Q: What are the two sequences?

A: The target is an IMD domain-containing protein from Euteleostomi, possibly a single domain of it: ATMSRTEEINKMTENVYKVKLQSLLYLVLVLQCFPVTFMESGVLDQFNPSLKNFVTMGKHYEKALTGVTVAAKGYFDALVKLGELASDSQGSKELGDTLFQMAEVHRQIQVQLEDVLKLFHSEMLAQLEQKLELDIKYLTVSSCICFSII

The starting design is a 65-residue minibinder: SRYMRMANKLQRLVNAAVRKIAKLLRRYEASSSALEKARIVDQIEAVVLDLIRKMADAMRDFYNN

All structures and outcomes here come from computation, with no affinity measured.

Q: Where does the binder sit?

A: Its two helices lie along a helical, largely hydrophobic stretch of the target. At one end, binder Y3, M6, A7, L10, M59, F62 and Y63 surround target F38. In the middle, helix 2 meets target L24, L27 and L31. At the other end, binder V41 rests against target Y17, K20 and L21, with salt bridges to target E14 and K20 nearby. Each trial edits the best binder so far, the working design, and is compared with it. Edits are kept only if they are predicted to strengthen binding.

Q: The first trial makes M6->V and R26->K in helix 1. What happens?

A: The pair is predicted to weaken binding. Valine still touches target F38, as methionine does, and neither residue at position 26 has a steady target contact. Binder Q11 loses its hydrogen bond to target Q32. This trial alone cannot separate the edits.

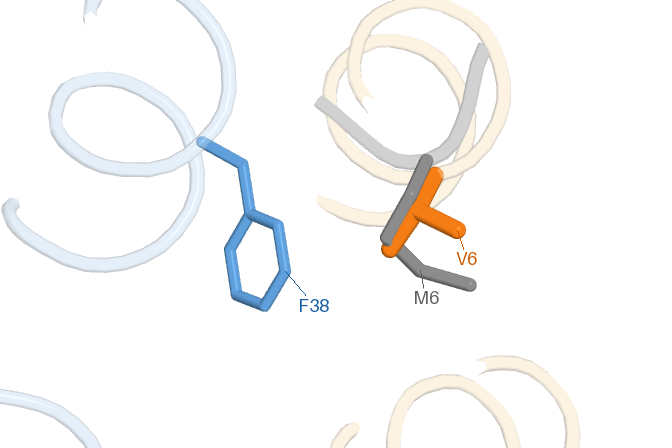
M6->V beside target F38, with the old binder laid onto the new pose, the old side chain gray, the new one orange and the target blue. These views use one predicted model apiece and draw its polar contacts as dashes; some don't hold up in repeat predictions, and the text doesn't count them.

Q: How about M6->Q with A7->F?

A: Predicted binding is about the same, so the working design stays. Glutamine keeps target F38. The phenylalanine ring reaches target P35 and V36 and keeps M39, but gives up alanine's contact with F38. Binder Q11 again loses its hydrogen bond. Gains and losses may cancel.

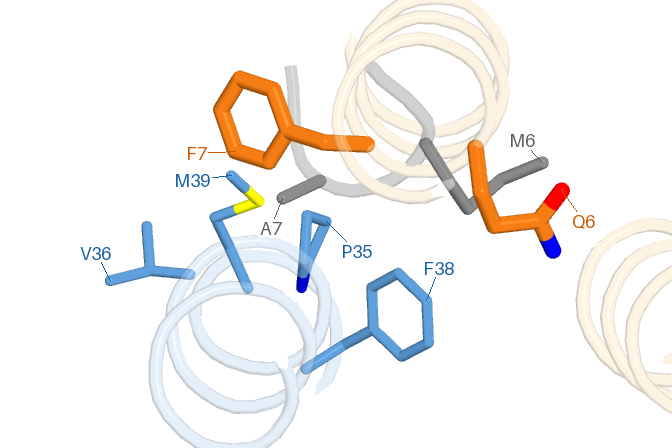
A7->F and M6->Q with target P35, V36, F38 and M39.

Q: And M6->L with L10->I?

A: These are predicted to weaken binding greatly. Position 6 still meets target F38. Binder L10 spans target F34, P35 and F38, whereas isoleucine reaches only the first two. Branching nearer the backbone at position 10 may fit this aromatic patch poorly, though neither edit is isolated.

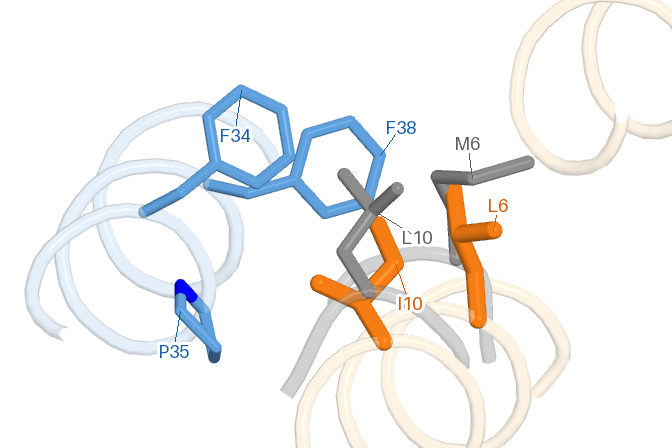
L10->I and M6->L against target F34, P35 and F38.

Q: What do A7->L and Q11->N do?

A: They are expected to weaken binding sharply. Leucine trades target M39 for P35, and the shorter asparagine touches P35 without glutamine's hydrogen bond to target Q32. The binder shifts, and its L10 comes away from target F38.

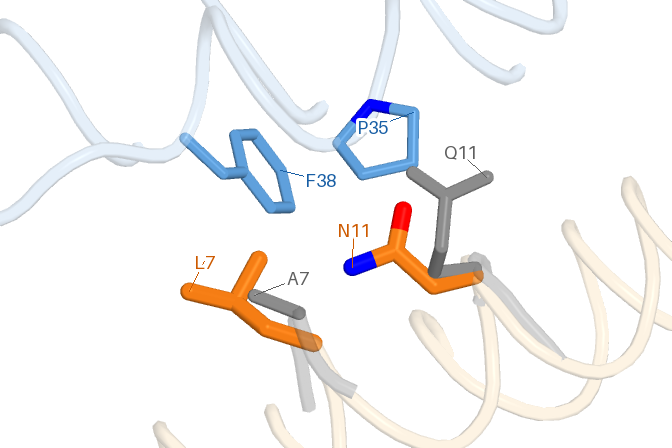
A7->L and Q11->N near target P35 and F38, with the old binder laid onto the new pose.

Q: What about A7->L alone?

A: It too is predicted to weaken binding greatly. Leucine touches target F38 and M39 just as alanine does, but the binder moves: its M4 loses target M39 and its L10 loses target F34. Leucine's shape may disturb how the helix sits. Size alone is a poor explanation, since phenylalanine is tolerated alongside M6->Q.

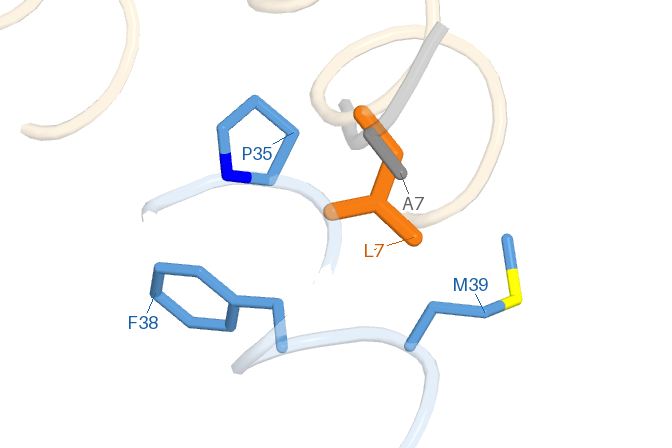
A7->L with target P35, F38 and M39, the old binder overlaid on the new pose.

Q: What comes of Q11->Y in helix 1 with V48->W in helix 2?

A: A large weakening of binding is predicted. In the working design, Q11 contacts target Q32 and P35, and binder V48 lies against target L24 and L27. The variant cannot be placed reliably, so its contacts are unknown. Either large ring might crowd the interface.

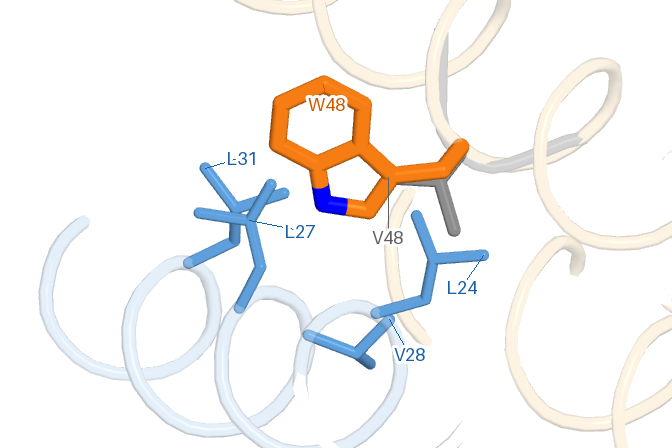
V48->W laid onto the earlier design's pose, among target L24, L27, V28 and L31.

Q: How does M6->V fare by itself?

A: It is predicted to weaken binding, so it could account for the first trial's result. Valine keeps target F38, but binder Y63 loses it, and binder Q11 loses its hydrogen bond. That bond also disappears in the neutral second trial, so the contacts give no clean explanation.

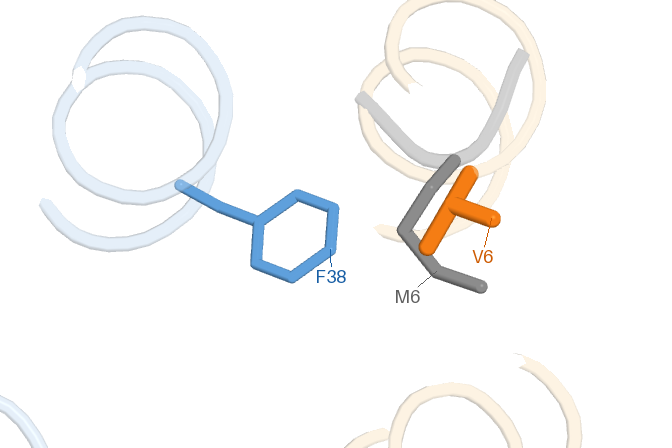
M6->V next to target F38, with the old binder superimposed on the new pose.

Q: What about L10->D?

A: This edit is predicted to weaken binding severely. Leucine lies against target F34, P35 and F38, while the variant has no dependable placement. Burying a negative charge against those nonpolar rings is probably costly.

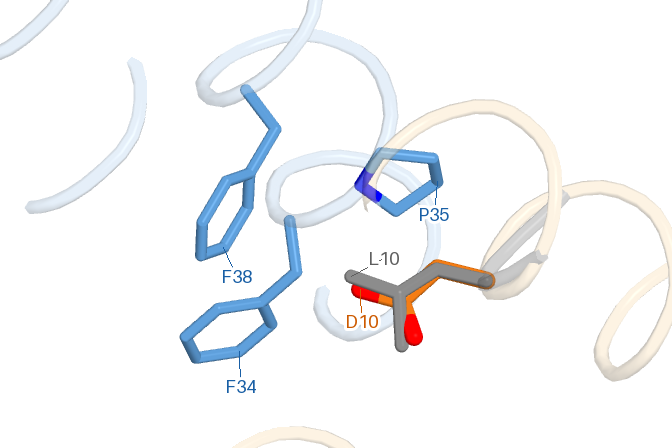
L10->D laid onto the earlier design's pose, facing target F34, P35 and F38.

Q: And S1->R, at the binder's N-terminus?

A: The prediction is that it weakens binding. Serine only grazes target G42, and arginine finds no lasting partner. The contacts do not explain the result.

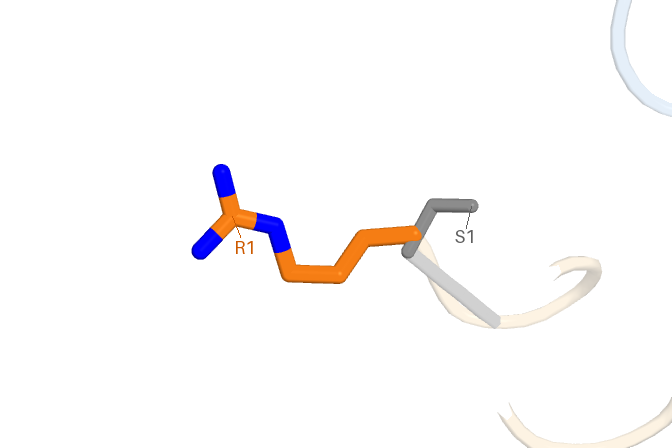
S1->R, with the old binder laid onto the new pose and no target residue near enough to draw.

Q: What does V41->I do in helix 2?

A: It leaves predicted binding essentially unchanged, and valine stays. Both side chains contact target Y17, K20 and L21. There seems to be room for one more carbon, but it reaches no new partner.

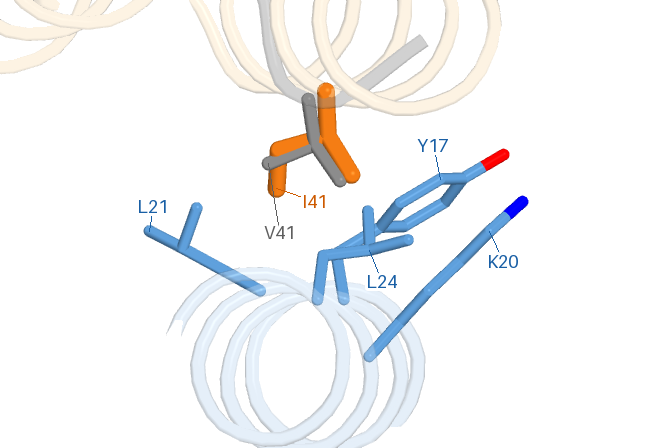
V41->I among target Y17, K20, L21 and L24.

Q: What about M6->Y with Q11->T?

A: Together they are predicted to weaken binding. Tyrosine keeps target F38, while threonine loses the hydrogen bond to target Q32 and only brushes P35. Binder A7 and M59 lose target F38, and binder L10 loses target F34. Looser packing around these rings is a plausible cause, and either edit could contribute.

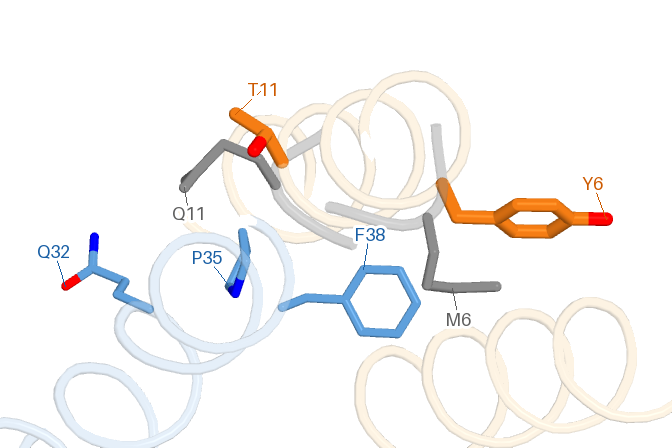
Q11->T and M6->Y with target Q32, P35 and F38.

Q: And M6->I with A7->S?

A: Predicted binding holds about level, and neither edit is kept. Isoleucine still meets target F38. Serine preserves alanine's contacts with target F38 and M39 and adds a hydrogen bond to the backbone of target P35. That bond may only repay the cost of taking a hydroxyl out of water.

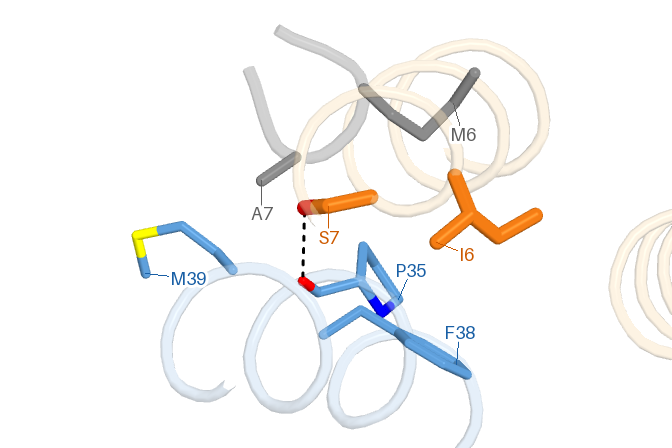
A7->S and M6->I beside target P35, F38 and M39.

Q: What happens with L35->M and D42->L, both in helix 2?

A: They are predicted to strengthen binding, and both enter the working design. Binder L35 has no steady contact, but methionine reaches target T13, T98 and L99. Binder D42 forms a salt bridge with target K20; leucine instead nestles against target Y17, V105, H106 and I109. The binder shifts, losing some contacts near its N-terminus while its V14 and V18 gain target Q32. Burying more hydrophobic surface probably outweighs the lost salt bridge, though the credit cannot be divided between the edits.

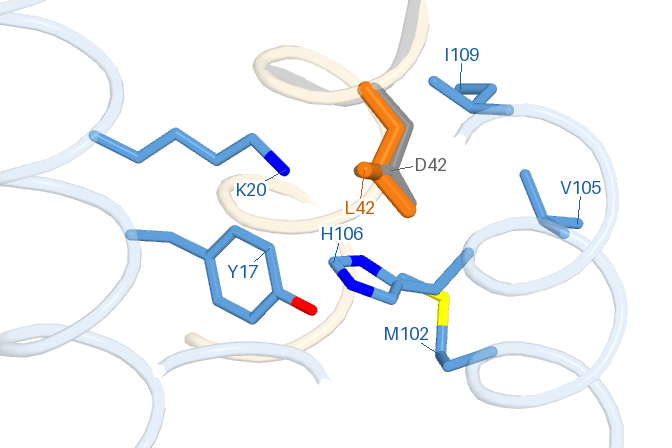
D42->L among target Y17, K20, V105, H106 and I109, with the old binder laid onto the new pose.

Q: How does R39->Y fare in the same helix?

A: It is predicted to strengthen binding and is carried forward. Arginine rests against target M102, whereas tyrosine only skims target M102 and V105. Binder M35 loses target T98, and binder V48 loses target L27, so the contacts do not explain the gain. Removing a charge beside nonpolar residues might help.

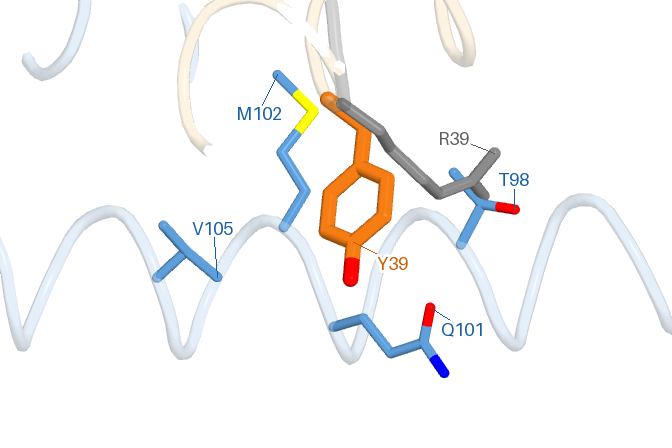
R39->Y near target T98, Q101, M102 and V105.

Q: And V41->R?

A: It is expected to weaken binding greatly. Valine fits against target Y17, K20 and L21, but with arginine no reliable arrangement emerges. A site that accepts isoleucine may lack room for a long, positive side chain, particularly beside target K20.

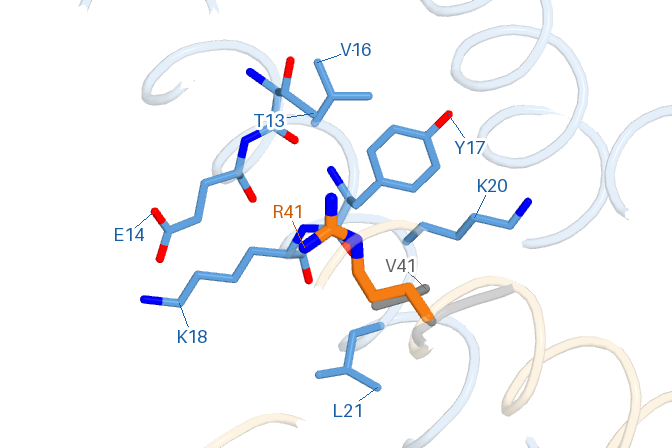
V41->R laid onto the earlier design's pose, near target E14, Y17, K18, K20 and L21.

Q: What does A56->N do, further along helix 2?

A: Binding is predicted to weaken sharply. Alanine sits against target L119 and E123; asparagine loses both and just brushes target I150. Binder I52 loses target F120, binder R60 loses target E123, and binder E45 loses its hydrogen bond to target T69. A larger, polar residue may hold the binder and target helices apart.

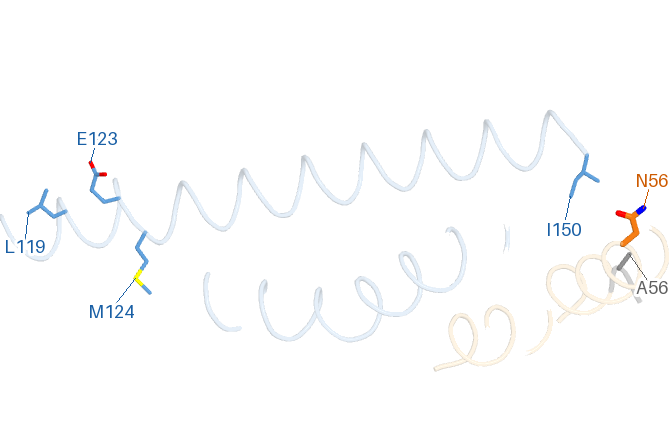
A56->N with target L119, E123, M124 and I150.

Q: What about Y39->H with E45->F?

A: The pair is predicted to weaken binding greatly. Binder Y39 makes only light contacts, whereas binder E45 lies against target L24 and I109, forms a salt bridge with target K20 and hydrogen-bonds to target T69. The variant's placement is uncertain. Phenylalanine cannot replace those polar bonds, which may matter, but neither edit is isolated.

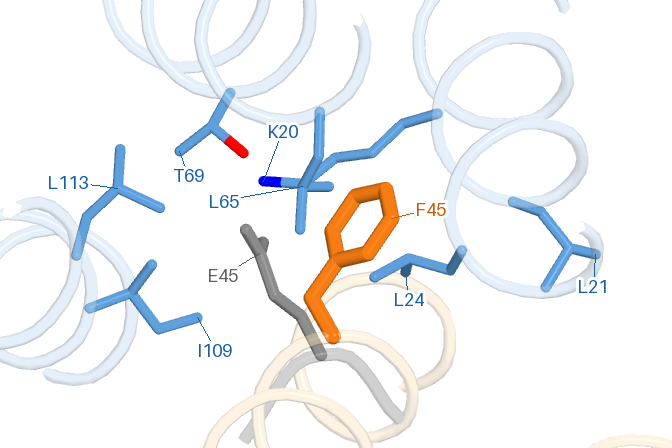
E45->F laid onto the earlier design's pose, among target K20, L24, T69 and I109.

Q: Which design is best overall?

A: The one carrying L35->M, R39->Y and D42->L, predicted to bind far more strongly than the start: SRYMRMANKLQRLVNAAVRKIAKLLRRYEASSSAMEKAYIVLQIEAVVLDLIRKMADAMRDFYNN

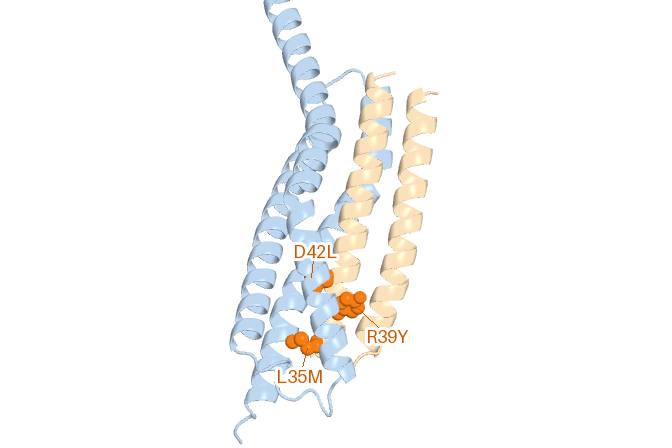
The final complex, with the target pale blue, the binder pale orange and the side chains that differ from the start as orange spheres.

Q: What does this target want from a binder?

A: The predictions favor a long hydrophobic face with a few well-partnered charges. In the binder's helix 2, they favor M35 and L42 together, reaching toward target L99, Y17 and I109, and tyrosine over arginine at 39. Binder position 41 suits valine or isoleucine, and 56 suits a small side chain such as alanine. Binder V48, L49, I52, M55 and M59 continue the nonpolar face, while binder K37, E45 and R53 pair with target E14, K20 and D115, though no trial isolates their contributions.

In helix 1, the predictions favor keeping binder M6, A7, L10 and Q11 around target F34, P35, F38 and M39, although some paired changes at 6 and 7 are tolerated. Across the binder, they disfavor aspartate at 10, arginine at 1 or 41, asparagine at 56, leucine at 7 and valine at 6. They also disfavor large rings at 11, 45 and 48, with less certainty because those edits come in pairs.